An antibody Fv against a DUF4325 domain-containing protein

We start with an antibody Fv lying across a mostly helical face of its target, a DUF4325 domain-containing protein. Every structure and outcome here is computed, and none has been checked by experiment.

The target sequence: MDIALQAEPLYKDGSRSAGAQFAARLMAYLSESPDNRVVIDFSGVRTLGTGFADEAFGRLFLRLGAATFLSQLTFSNATRTVAASIDRAITMRVDSGASPEQFNNKVDS

The starting design: VH: QVQLVQSGAEVKKPGSSVKVSCKASGYDIIYLTINWVRQAPGQGLEWIGQINSFNGETNYNAKFQGRVTITVDKSTTTAYMELSSLRSEDTAVYFCAGGFVFFPKTFGTYWGQGTTVTVSS VL: DIQMTQSPSSLSASVGDRVTITCKASQDVSYYLAWYQQKPGKAPKFLIYYIDILKWGVPDRFSGSGSGTDFTLTISSLQPEDFATYFCQQVNSLPFTFGQGTKLEIK

H: and L: mark the binder's heavy and light chains, target residues have no prefix, and numbering runs sequentially along each chain.

The heavy chain covers a hydrophobic patch. H:Y27 rests on F61 and V94, while CDR-H3 residues H:F100 to H:F103 spread over F69, L70, F75, I86 and I90. The light chain meets more charged ground, where L:D52 pairs with R80 and L:K55 with D87. Each mutant is built on, and compared with, the best design so far, which I call the incumbent.

Once L:Y31F+L:Y49F+L:I51R is in the sequence, predicted affinity is far lower. In the incumbent, L:Y31 lies against R80, L:I51 grazes it, and the framework residue L:Y49 hydrogen-bonds to D87. The mutant cannot be placed reliably, so I can only suggest that losing a hydroxyl near D87, or adding positive charge near R80, is costly.

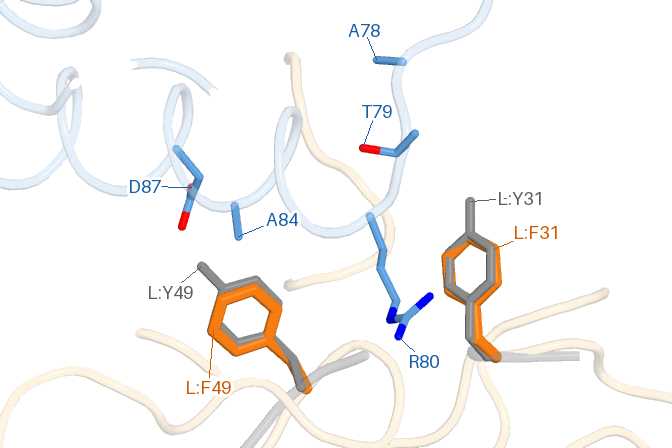
L:Y49F and L:Y31F beside R80, A84 and D87, with old side chains gray, new ones orange and target residues blue. In every panel, a dashed line is a polar contact in that particular model; some don't hold up in repeat predictions, and the text doesn't count them.

Carrying L:Y50E, the binder is predicted to be severely impaired. This CDR-L2 tyrosine leans on R80 and hydrogen-bonds to it through its own backbone. Glutamate might seem a natural partner for arginine, but it gives up the ring's broad packing surface. That explanation is tentative, since again there is no trustworthy pose.

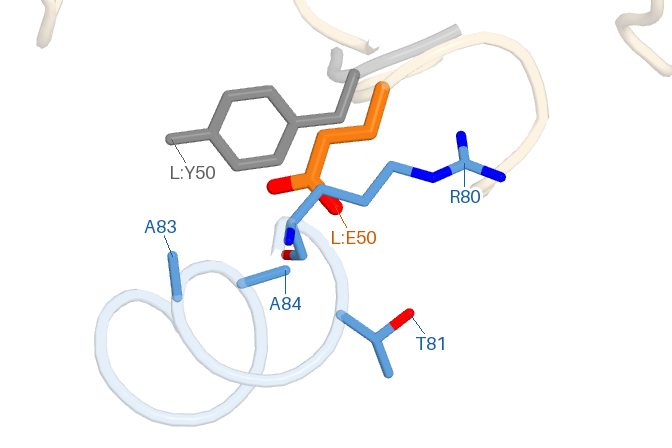
L:Y50E, laid onto the earlier design's pose, near R80, A83 and A84.

My guess, from the modelling, is that H:Y31I greatly strengthens binding. The CDR-H1 tyrosine touches A66, whereas isoleucine reaches F61 and V94. Its neighbour H:I30 now settles on A66 and A67, and H:Q1 meets D95. A compact, branched hydrophobe apparently fits this patch better, and the mutant becomes the incumbent.

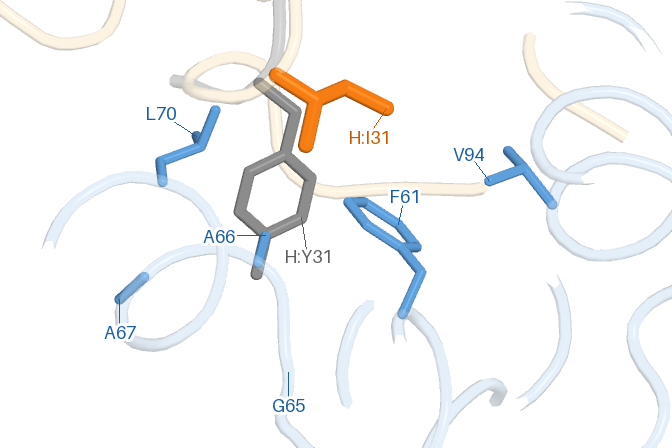
H:Y31I among F61, A66, A67 and V94.

L:K55R yields a binder expected to grip the target much more firmly than the incumbent. Both side chains form a salt bridge from CDR-L2 to D87, but arginine's flat guanidinium group may meet the carboxylate with better geometry. CDR-H3 also adjusts, with H:F102 shifting away from F61 and I90 toward F69 and L73. We keep this swap.

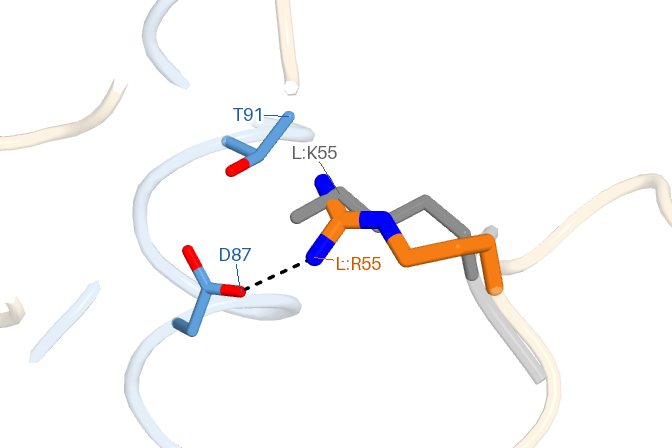
L:K55R next to D87 and T91.

With H:F100L+H:F102I+L:I51L in place, computed affinity is higher. H:F100 covers I90, T91 and V94, while the leucine sits on D87 and I90. H:I102 keeps F69, L70 and F75, trading L73 and T74 for F61. L:L51, like the isoleucine before it, only brushes R80. Smaller aliphatic groups may let CDR-H3 seat more comfortably, though no single swap can take the credit. All three pass into the incumbent.

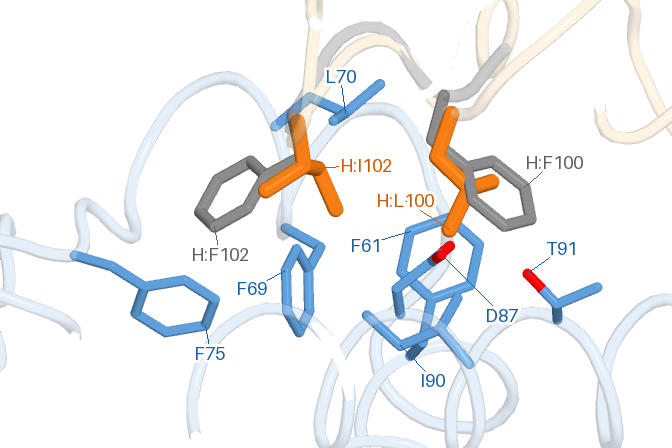
H:F102I and H:F100L against F61, F69, L70, F75, D87 and I90.

Carrying H:T109I+L:Y50T+L:D52G, the binder is impaired in predicted binding. H:I109 turns a glancing contact with T91 into real packing. However, L:T50 touches R80 and T81 without the tyrosine's hold on A83 and A84 or its backbone hydrogen bond, and glycine removes the L:D52 salt bridge. New hydrogen bonds to R80 from H:K105 and H:T106 seem not to repay those losses.

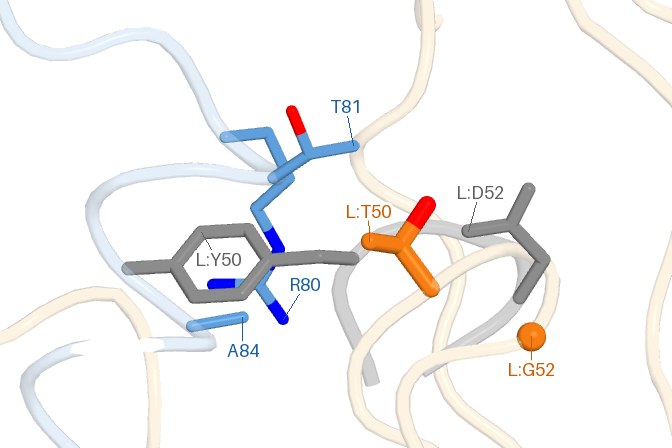
L:Y50T and L:D52G near R80, T81 and A84, with the old binder laid onto the new pose.

I expect H:Y110K+L:Y49L+L:I53D to weaken binding sharply. Two salt bridges appear: H:K110 pairs with D95, replacing the tyrosine's hydrogen bond and packing, and L:D53 pairs with R88 while giving up the isoleucine's contact with R80. Meanwhile L:L49 loses its hold on A84 and D87. Charged groups must shed water to pair up, so these bridges may be worth less than the contacts they replace.

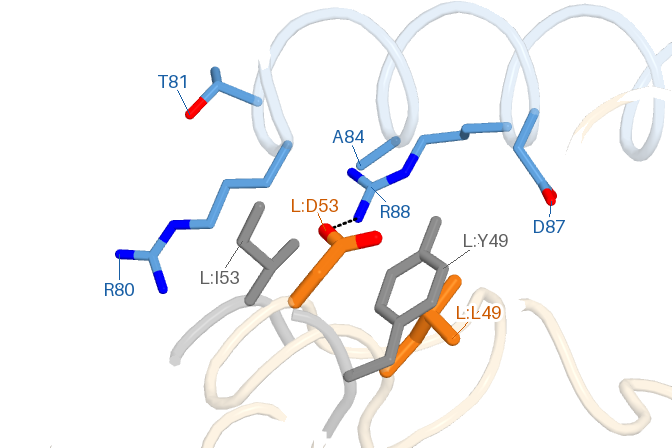
L:I53D and L:Y49L alongside R80, A84, D87 and R88.

H:I31F+H:F54I+L:Y49H gives a binder modelled to hold on less firmly. H:F31 still reaches F61 and V94. In CDR-H2, H:I54 keeps L70 but lets go of S71, and L:H49 keeps A84 but no longer engages D87. Any of the three could contribute, and this mutant alone cannot separate them.

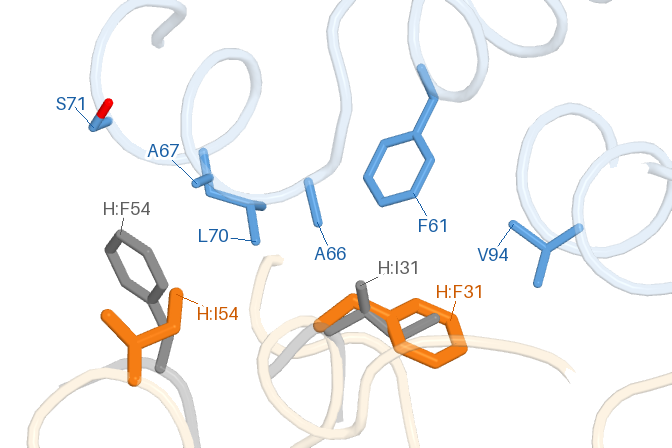
H:I31F and H:F54I with F61, L70, S71 and V94.

Once H:F54I alone is in the sequence, predicted affinity is lower. Phenylalanine spans L70 and S71, but isoleucine reaches only L70. H:I30 also slips off A67, and H:I102 off F61. The ring's reach seems useful here, so trimming an aromatic is no general recipe for this target.

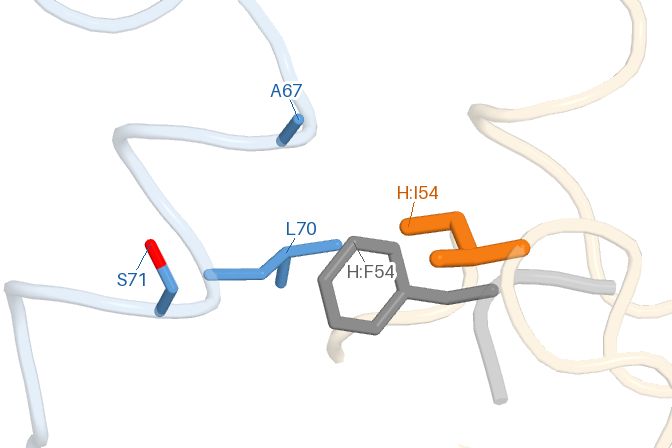
H:F54I facing A67, L70 and S71.

Carrying L:Y50F, the binder is essentially unchanged in computed binding. Phenylalanine preserves the packing on R80, A83 and A84, and the hydrogen bond to R80 survives because it comes from the binder's backbone. I infer that the ring matters and the hydroxyl is dispensable. The incumbent keeps its tyrosine.

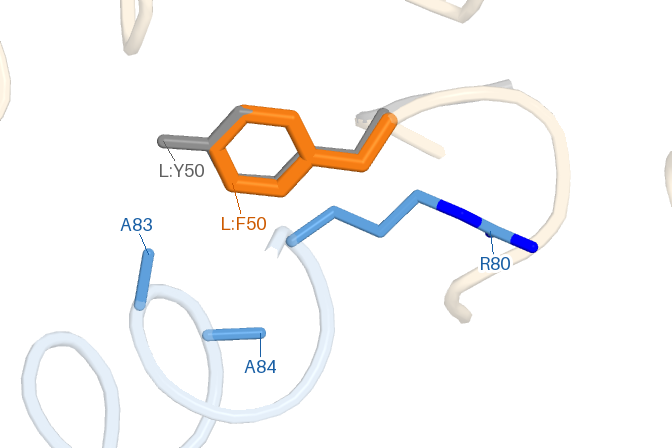
L:Y50F against R80, A83 and A84.

My prediction is that H:Y27W+H:F54W+L:W56E greatly weakens binding. Both new tryptophans keep their predecessors' contacts, with H:W27 adding a hydrogen bond to the V94 backbone and H:W54 adding A67. L:E56 exchanges broad packing on D87, R88 and T91 for a salt bridge to R88, and H:I102 loses F61 and F69. The missing light-chain ring may be the trouble, or the added bulk may unseat the heavy chain.

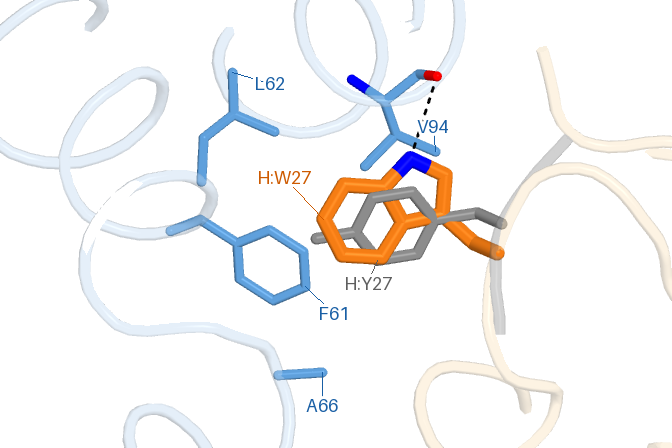
H:Y27W beside F61, L62 and V94.

H:I31T yields a binder whose predicted grip is looser than the incumbent's. Threonine is branched like isoleucine, but smaller and polar. It retains F61 and loses V94, while H:I102 comes away from F61, F69 and F75. This suggests that H:I31 both fills its own site and helps hold CDR-H3 in place.

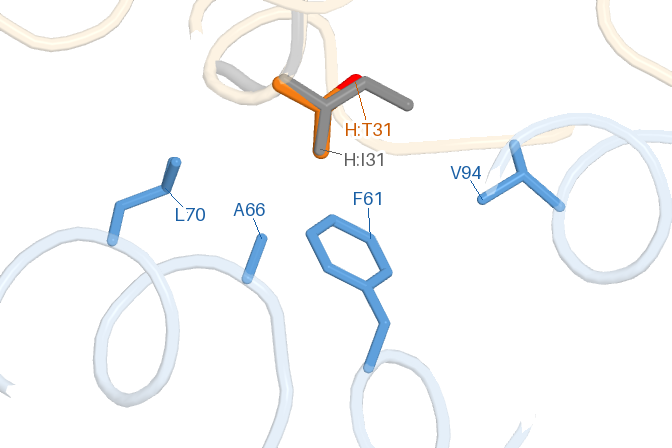
H:I31T among F61, A66, L70 and V94.

With H:I102M+L:Y49M+L:L51Y in the sequence, modelled affinity stays about the same. H:M102 holds F61, F69 and L70 but not F75. L:M49 keeps A84 and drops D87, and the backbone bond from L:Y50 to R80 disappears. In return, L:Y51 makes fuller contact with R80 and H:T106 hydrogen-bonds to D87. Gains and losses may cancel, and the incumbent stands.

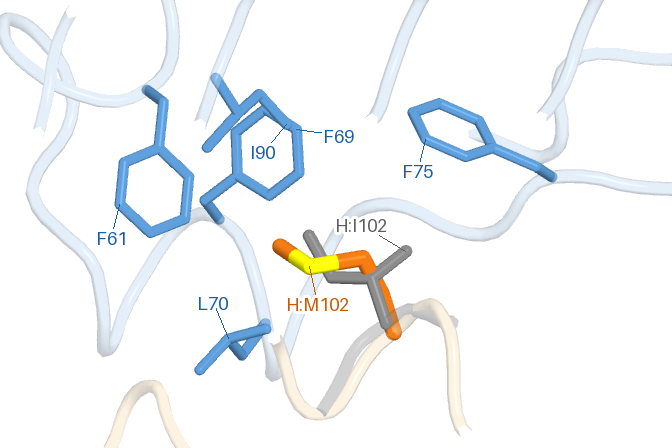
H:I102M surrounded by F61, F69, L70, F75 and I90.

Carrying H:I102L, the binder is expected to bind about as well as the incumbent. Leucine stays on F61, F69 and L70 and gives up F75. The site appears tolerant of different aliphatic shapes, and isoleucine remains.

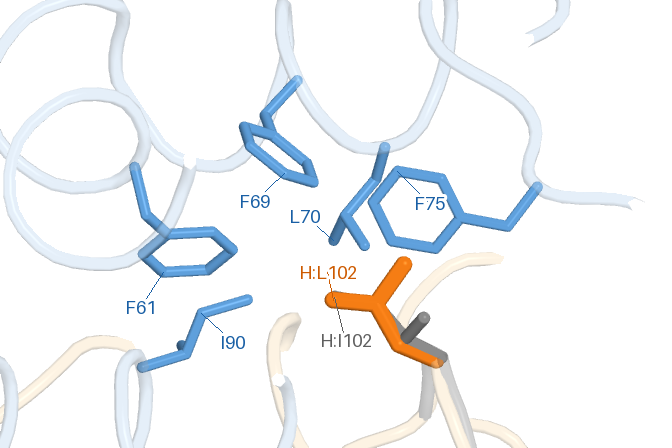
H:I102L with F61, F69, L70, F75 and I90.

My guess from the computation is that H:G26R+H:T106R+L:Y31T weakens binding a great deal. H:G26 skims V94, and its replacement finds no lasting partner, while L:T31 still touches R80. H:R106 turns a marginal contact with D87 into a salt bridge, but L:Y49 loses its hold on that same aspartate. Since L:R55 already pairs with D87, another arginine may crowd the site.

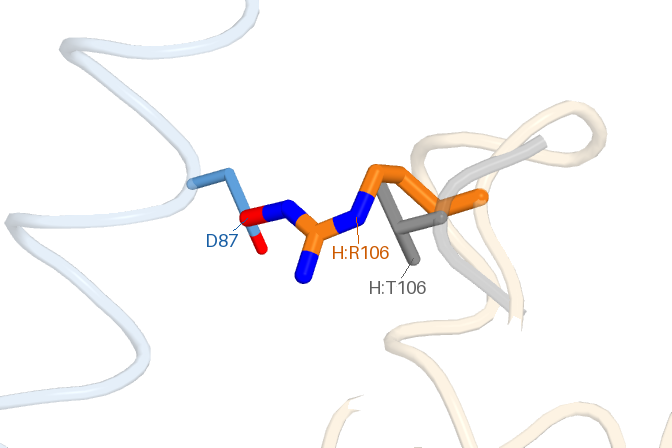
H:T106R next to D87.

H:T106R+L:Y50N+L:R55Y produces a binder predicted to grip far less firmly. H:R106 again bridges to D87, this time also hydrogen-bonding to T91. But the bridge from L:R55 is gone, and the tyrosine there hardly reaches T91 and D95. L:N50 keeps the backbone bond to R80 with none of the ring's packing. A bridge from the heavy chain apparently cannot make up for these combined losses.

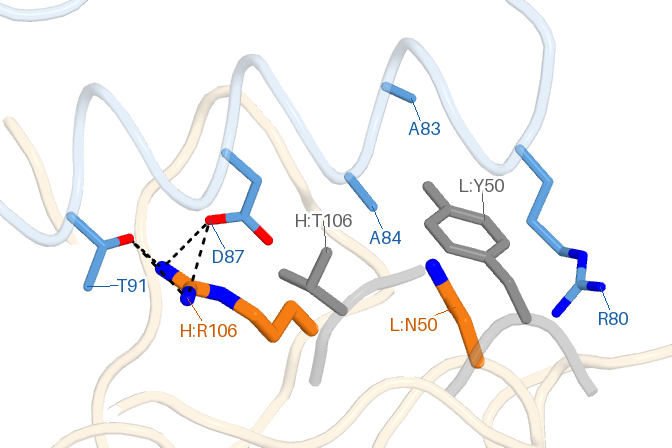
L:Y50N and H:T106R near R80, A83, A84, D87 and T91.

The best design of the series therefore carries H:Y31I+H:F100L+H:F102I+L:I51L+L:K55R. It ranks far above the start in predicted binding, and its interface is modelled with confidence.

Its sequence: VH: QVQLVQSGAEVKKPGSSVKVSCKASGYDIIILTINWVRQAPGQGLEWIGQINSFNGETNYNAKFQGRVTITVDKSTTTAYMELSSLRSEDTAVYFCAGGLVIFPKTFGTYWGQGTTVTVSS VL: DIQMTQSPSSLSASVGDRVTITCKASQDVSYYLAWYQQKPGKAPKFLIYYLDILRWGVPDRFSGSGSGTDFTLTISSLQPEDFATYFCQQVNSLPFTFGQGTKLEIK

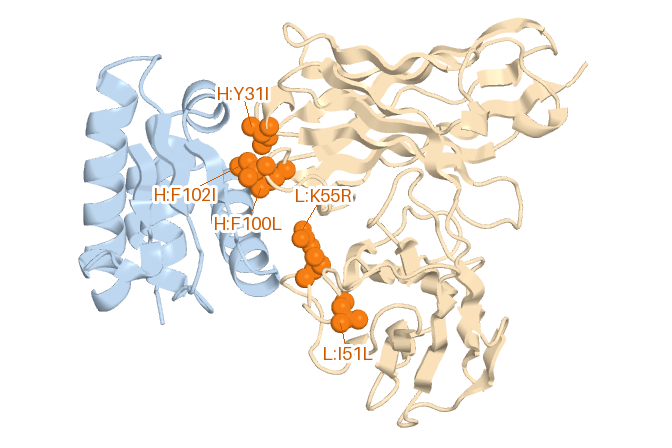
The whole final complex, with the target pale blue, the binder pale orange and side chains that differ from the start as orange spheres.

So what does this target want? On the hydrophobic patch, the predictions favor isoleucine at H:31, spanning F61 and V94, over tyrosine or threonine. They favor phenylalanine over isoleucine at H:54, against L70 and S71. In CDR-H3 they support medium-sized aliphatic side chains at H:100 and H:102, though those arrive in a joint swap, and leucine serves as well as isoleucine at H:102. H:Y27, H:V101 and H:F103 complete the packing and H:Y110 holds D95, but none is tested alone.

On the charged side, the predictions favor arginine at L:55 for D87 and an aromatic ring at L:50 over R80, A83 and A84. With less certainty, they support keeping aspartate at L:52 for R80 and tryptophan at L:56 over R88. They warn against glutamate at L:50 and, from combined swaps only, against an extra arginine at H:106 and against trading broad packing for a new salt bridge.